# Fitting a helical minibinder to a split barrel protein

A binder faces a chemical problem at this site: it must cover a patch of methionine, proline and aromatic side chains while also accommodating exposed backbone groups and a rim carrying both kinds of charge. The site belongs to a general stress protein from Xylophilus that contains an FMN-binding split barrel domain, and the sequence used may represent just one domain.

Target sequence: MKIEPQKNPGMQKVADLIDDIGPGMLTTHDAHGALTSRPMMPLQIDAAGSLWFFTRPSPEKQAKSGELNVAFAKQSSASYVSVTGSSEIVYDRAKIDELWLPMAKPWFPDGKEDPSLALLRVDVETAEYWDANSSSMVRLISMAAAAIAGKTPDLGENATVRNTPGAPTVESR

Starting minibinder, 79 residues long: MSLEEKLEELERLYRRREDLLHLMLFQLYMIEKQGGKGGSEEEVEEKEEEVIEKYMEKKDEIDEQIEEIQEEIEEAEAQ

The predicted pose of the binder on its target:
Amino acid sequence: MKIEPQKNPGMQKVADLIDDIGPGMLTTHDAHGALTSRPMMPLQIDAAGSLWFFTRPSPEKQAKSGELNVAFAKQSSASYVSVTGSSEIVYDRAKIDELWLPMAKPWFPDGKEDPSLALLRVDVETAEYWDANSSSMVRLISMAAAAIAGKTPDLGENATVRNTPGAPTVESR
Amino acid sequence: MSLEEKLEELERLYRRREDLLHLMLFQLYMIEKQGGKGGSEEEVEEKEEEVIEKYMEKKDEIDEQIEEIQEEIEEAEAQ
Repeated sequence: MKIEPQKNPGMQKVADLIDDIGPGMLTTHDAHGALTSRPMMPLQIDAAGSLWFFTRPSPEKQAKSGELNVAFAKQSSASYVSVTGSSEIVYDRAKIDELWLPMAKPWFPDGKEDPSLALLRVDVETAEYWDANSSSMVRLISMAAAAIAGKTPDLGENATVRNTPGAPTVESR
Repeated sequence: MSLEEKLEELERLYRRREDLLHLMLFQLYMIEKQGGKGGSEEEVEEKEEEVIEKYMEKKDEIDEQIEEIQEEIEEAEAQ
């Protein structure tokens, strides 16, 4: 997998774990509202923290996905990553050319210009990880402007409600 | 089988074909990772060729089913 440097140290740890693990299970809602999962091999994590995969064009998927999860697990190292976010299908030729793998040729006979080739970009809103060499869990804030309250051991919890004389306040411990 | 059911089956077949791509890429990744630790380059290449052939056979079977269901859809739409 191609890893671009992450400005967020927690996100850099996530990227390193995903690179060591390899494949993930993408979980989305189907047309009937049921959760379904499928294997996805990541091609890249970019500087914005987005994950990139091969996919096919789908007019029905042109609308943005709702909330989704990508789970990564490596039993031999007891390493796990859970990514929550959303996705978009991307047709940009420059990005396809950048991420193209010759071993994908049997699926895409015209190569990187094959009309059946697209990319799935998963935009990370939160990520959590478990590593046998670390007991810490990190919850990452989305790149969107929305405020996210989360609990992050040793990295500061975002909110603890405390009532004090004169002013109620919300503090992390 | 209704037209709606045929369209749903076609979508399932496209999904299975895409799943095979990702599984192949994973197996090739594992072979390269293990081969870098002391396997001969010839043994690595041979394992990779076996994996690619295996997944291409599975993909070809799915492609045949896609072609069959596409013909059925065309016939149903012509009525």

All structures and effects described here were computed, and none was confirmed by experiment. Each variant was made from the best design at that point, called the current lead. Mutations always refer to the binder, and target residues are labelled as such.

## The middle of the first helix

H22->L had a strongly negative predicted effect. In the starting design, binder H22 rested against target P39, M40 and F54 and formed hydrogen bonds with the backbone of target M41 and F54. The leucine variant could not be placed reliably on the target. Leucine offers nonpolar bulk but no side-chain hydrogen bonds, so it probably could not satisfy those backbone groups.

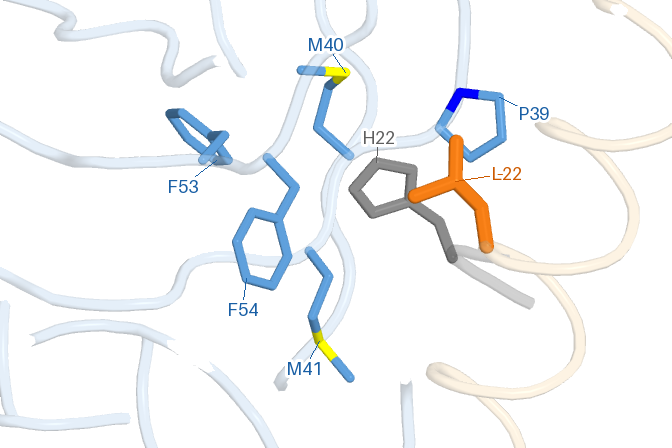
H22->L is shown with the old side chain in gray, the new one in orange, and target P39, M40, M41, F53 and F54 in blue. Throughout, dashed lines are the polar contacts of just the one model drawn; the text goes by what most predictions agree on, which may be fewer bonds.

With E18->D/L21->A, predicted affinity decreased. Binder E18 had touched and hydrogen-bonded to target T55, whereas the shorter aspartate kept only a bond to the backbone of target R56. Binder L21 had nestled among target F54, A104, W107 and F108, of which alanine reached only W107. Both side chains lost reach, and either could have been responsible.

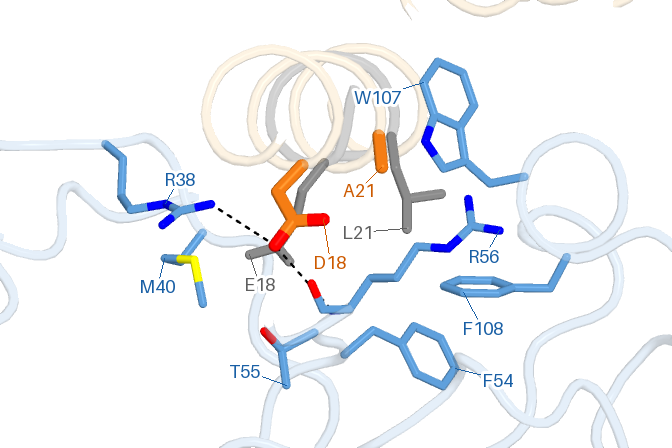
E18->D/L21->A is shown with target F54, T55, R56, W107 and F108.

The pair E11->L/L25->V lowered predicted affinity sharply, and no dependable binding arrangement emerged. Binder E11 had formed a salt bridge with target R56, while binder L25 had lain against target M41, F54 and M103. Removing a charge and shortening a hydrophobic side chain were both plausible causes, which this variant could not separate.

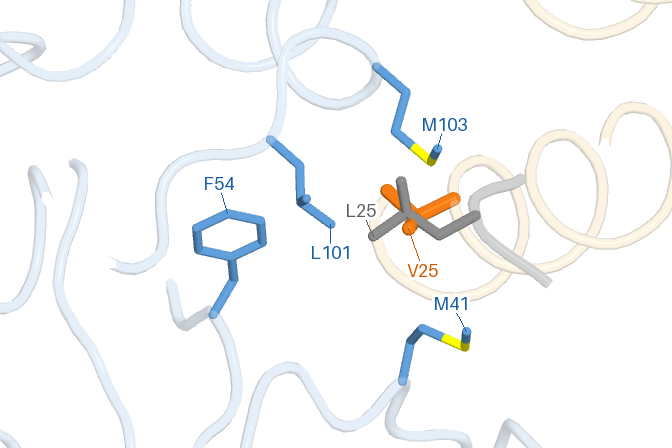
L25->V is shown beside target M41, F54, L101 and M103.

For L21->I alone, the predicted effect was negative. Isoleucine still met target F54, A104 and W107 but missed F108, and binder E18 lost its hydrogen bond to the backbone of target R56. Leucine and isoleucine are the same size but branch at different carbons, so this pocket appeared sensitive to shape. The starting design remained the current lead.

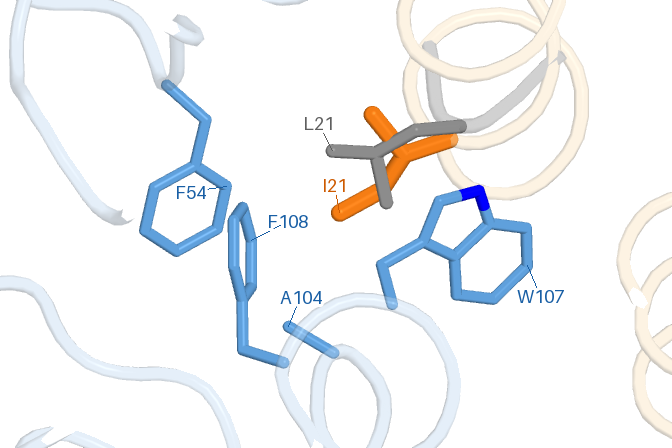
L21->I is shown among target F54, A104, W107 and F108.

## The charged rim and the second helix

R15->D increased predicted affinity, and this variant became the current lead. The binder's arginine had sat near target R38, putting two positive charges together. Aspartate instead formed a salt bridge with target R56, although it lay near the similarly charged target E60. Trading repulsion for attraction probably outweighed that cost. Elsewhere, binder R17 gained a hydrogen bond to the backbone of target W107, while binder K59 lost one to the backbone of target P106.

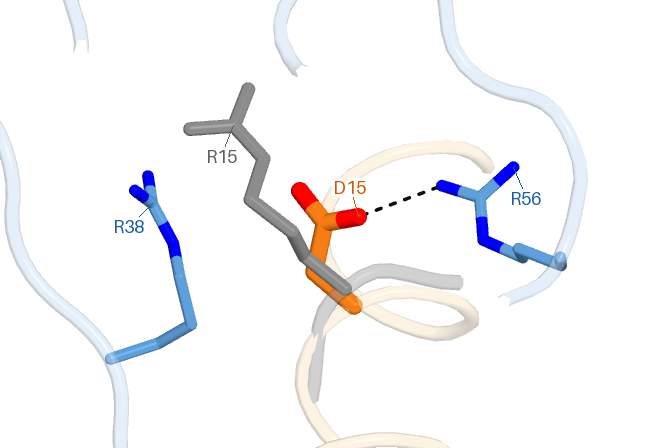
R15->D is shown with target R38 and R56.

On the second helix, K59->W had a negative predicted effect and was not kept. Lysine had lain along target P106 and W107, but tryptophan touched only W107, and binder R17 lost its hydrogen bonds with that residue. New salt bridges from binder D15 to target R38 and K61 evidently did not compensate. Lysine's flexible hydrocarbon stem may have fitted this edge better than a broad, rigid ring.

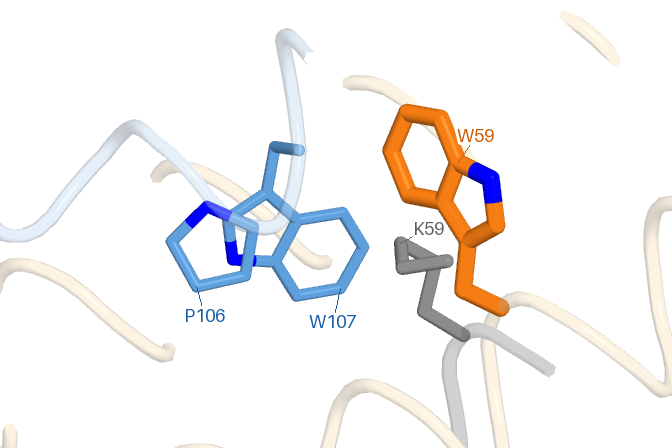
K59->W is shown next to target P106 and W107.

## The exposed backbone and its hydrophobic neighbours

H22->L was tried again, now alongside binder D15, and predicted affinity fell steeply. As before, the histidine's packing and hydrogen bonds gave way to a complex too uncertain to interpret. Better charge pairing at the rim did not rescue the mutation.

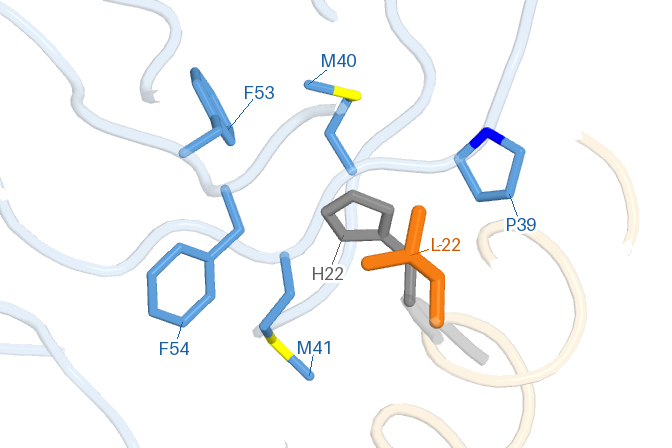
H22->L is shown against target P39, M40, M41, F53 and F54.

L25->I/L28->M left predicted affinity essentially unchanged, so the current lead stayed. Binder I25 retained leucine's contacts with target M41, F54 and M103 and added target L101. Methionine at binder position 28 touched target M103, just as leucine had. The variant lost some packing elsewhere, including binder Y55 against target W107, but overall this patch seemed to accept similarly sized nonpolar replacements.

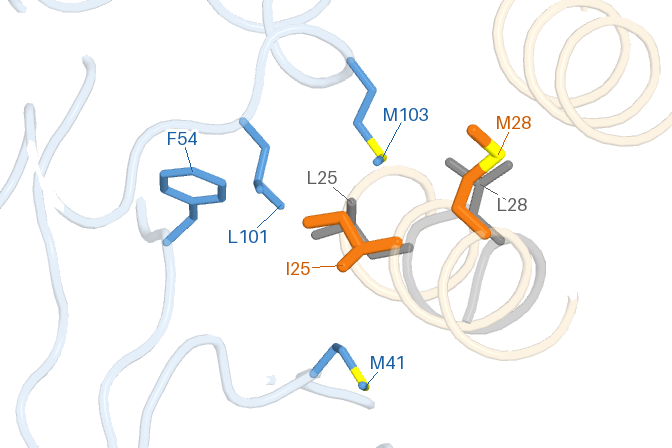
L25->I/L28->M is shown with target M41, F54, L101 and M103.

A large decrease in predicted affinity followed H22->V. Valine sat against target P39, M40 and M41, but it made neither backbone hydrogen bond and did not reach target F54. Binder L21 also lost contact with target F54, and binder L23 with target P39, suggesting that the disturbance spread along the helix.

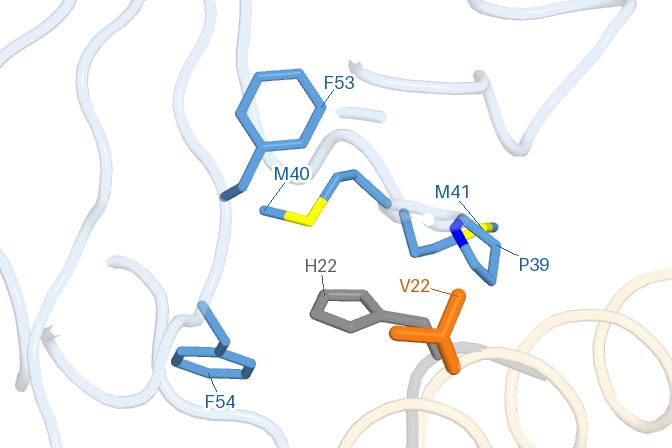
H22->V is shown beside target P39, M40, M41, F53 and F54.

The predicted effect of H22->Y was strongly negative too. Tyrosine touched target P39, M40 and M41 and kept a hydrogen bond to the backbone of target F54, but lost the packing against F54 and the bond to M41. Binder L21 also came away from target F54 and F108. A polar ring was therefore not enough. Histidine's compact ring, with two nitrogens able to hydrogen-bond, probably matched the backbone geometry in a way none of the replacements could.

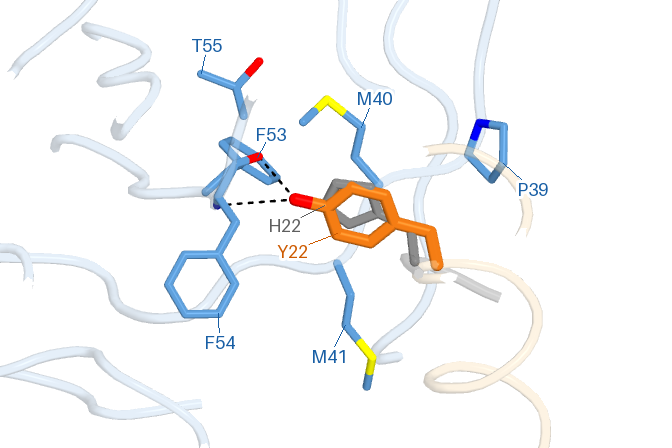
H22->Y is shown with target P39, M40, M41, F54 and T55.

## Along the flanks of the first helix

L20->M/Y29->D had a positive predicted effect, and both mutations entered the current lead. Methionine preserved leucine's contact with target W107. Aspartate stayed against target M41 but gave up tyrosine's contact with target G22 and its hydrogen bond to the backbone of target D19. Binder K33 took over bonding to that backbone, leaving both a salt bridge with target D20 and an unfavorable proximity to target K74. These mixed changes did not clearly explain the gain.

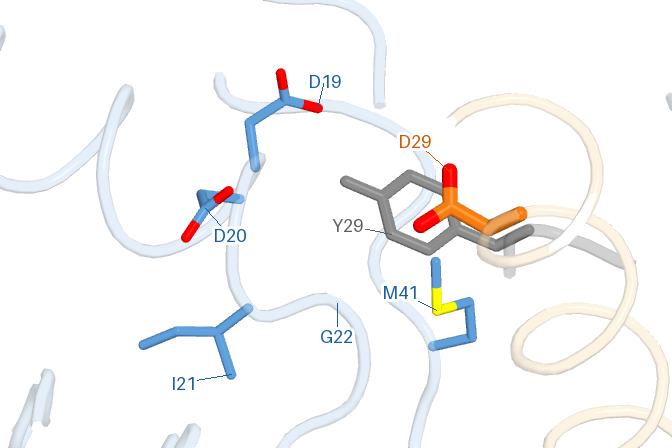
Y29->D is shown near target D19, D20, I21, G22 and M41.

Predicted affinity dropped greatly with E11->K/L25->P. Lysine paired with target E60 in place of R56, and binder D15 lost its own salt bridge to target R56. Proline kept contact with target M41 and M103 but not F54. It also lacks the backbone hydrogen that a helix uses for internal bonding, so it may have distorted the binder. The charge reversal, the proline or both could have caused the loss.

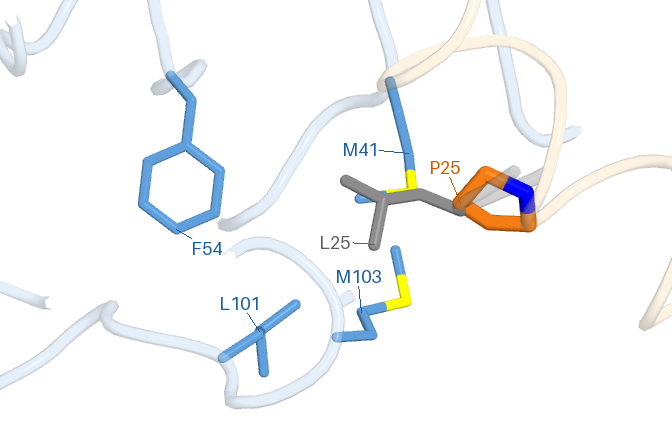
L25->P is shown among target M41, F54, L101 and M103.

## Around target M103, P106 and W107

Y14->L/M56->V raised predicted affinity and was carried forward as the current lead. Binder L14 leaned on target R56, as tyrosine had. On the second helix, valine kept methionine's contact with target P106 and added W107. Meanwhile, binder D15 settled against target R38, and binder D19 formed a salt bridge with that arginine. Closer nonpolar packing and extra charge pairing may both have helped, but neither mutation was tested alone.

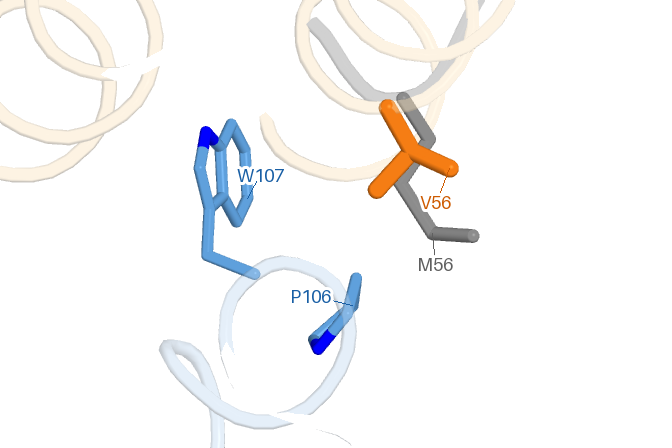
M56->V is shown beside target P106 and W107.

L28->N made no appreciable difference to predicted affinity and was not adopted. Asparagine touched target M103, as leucine had. Tolerance of a polar side chain suggested that this position depended little on burying hydrophobic surface.

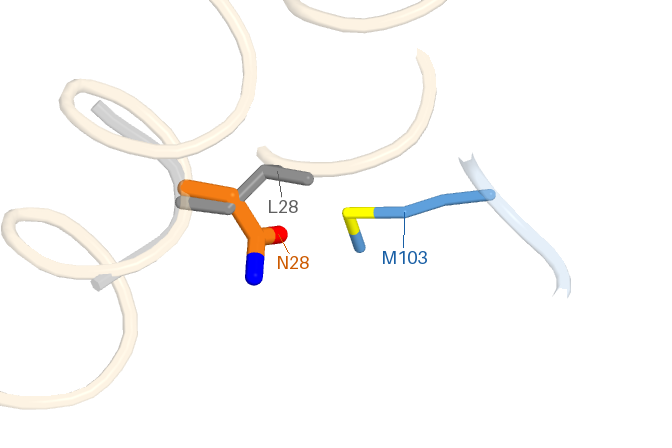
L28->N is shown with target M103.

For K6->M/M20->L, the predicted effect was neutral, leaving the current lead in place. Binder position 6 made no consistent target contact with either side chain, and the restored L20 met target W107 just as methionine had. This hinted that Y29->D had supplied the earlier gain from L20->M/Y29->D, although the other sequence differences prevented a clean comparison.

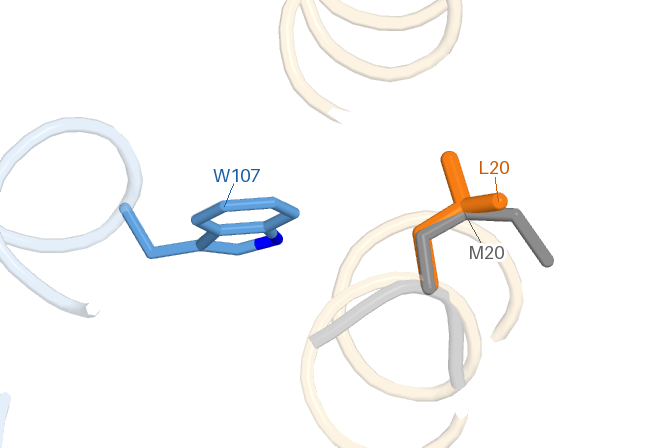
M20->L is shown next to target W107.

## The whole interface

The best design overall carried Y14->L/R15->D/L20->M/Y29->D/M56->V. Its predicted affinity was far higher than that of the starting design, and its interface was modelled with confidence.

Final sequence: MSLEEKLEELERLLDRREDMLHLMLFQLDMIEKQGGKGGSEEEVEEKEEEVIEKYVEKKDEIDEQIEEIQEEIEEAEAQ

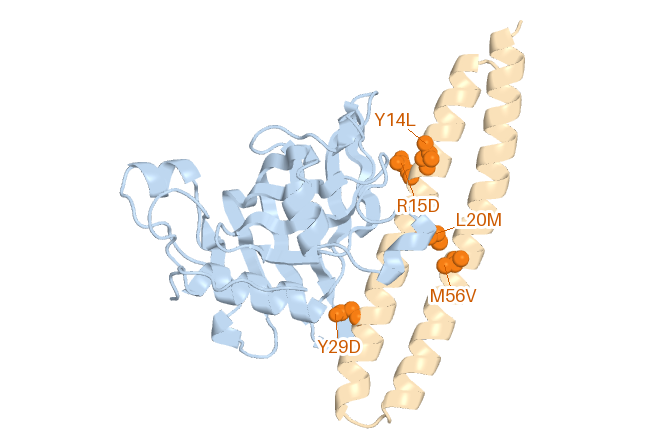
The final complex is shown with the target in pale blue, the binder in pale orange, and side chains that differ from the start as orange spheres.

At the centre, the predictions favored histidine at binder position 22, bonded to the backbone of target M41 and F54, and leucine at position 21, fitted among target F54, A104, W107 and F108. Binder M24, L25 and F26 extended the nonpolar face. Isoleucine appeared acceptable at position 25, position 20 accommodated leucine or methionine, and position 28 tolerated even asparagine.

At the rim, the predictions favored acidic side chains facing target R38 and R56. The evidence was clearest for binder D15, with binder E11 and D19 making further salt bridges and binder E18 pairing with target K61. On the second helix, binder V56 and K59 covered target P106 and W107. Binder L14, D29 and V56 were supported only as members of paired mutations.

The changes to avoid, on these predictions, were leucine, valine or tyrosine at binder position 22, isoleucine at 21, arginine at 15 and tryptophan at 59. Shortening positions 18 and 21 together was also unfavorable, as was removing the acid at 11 while placing valine or proline at 25.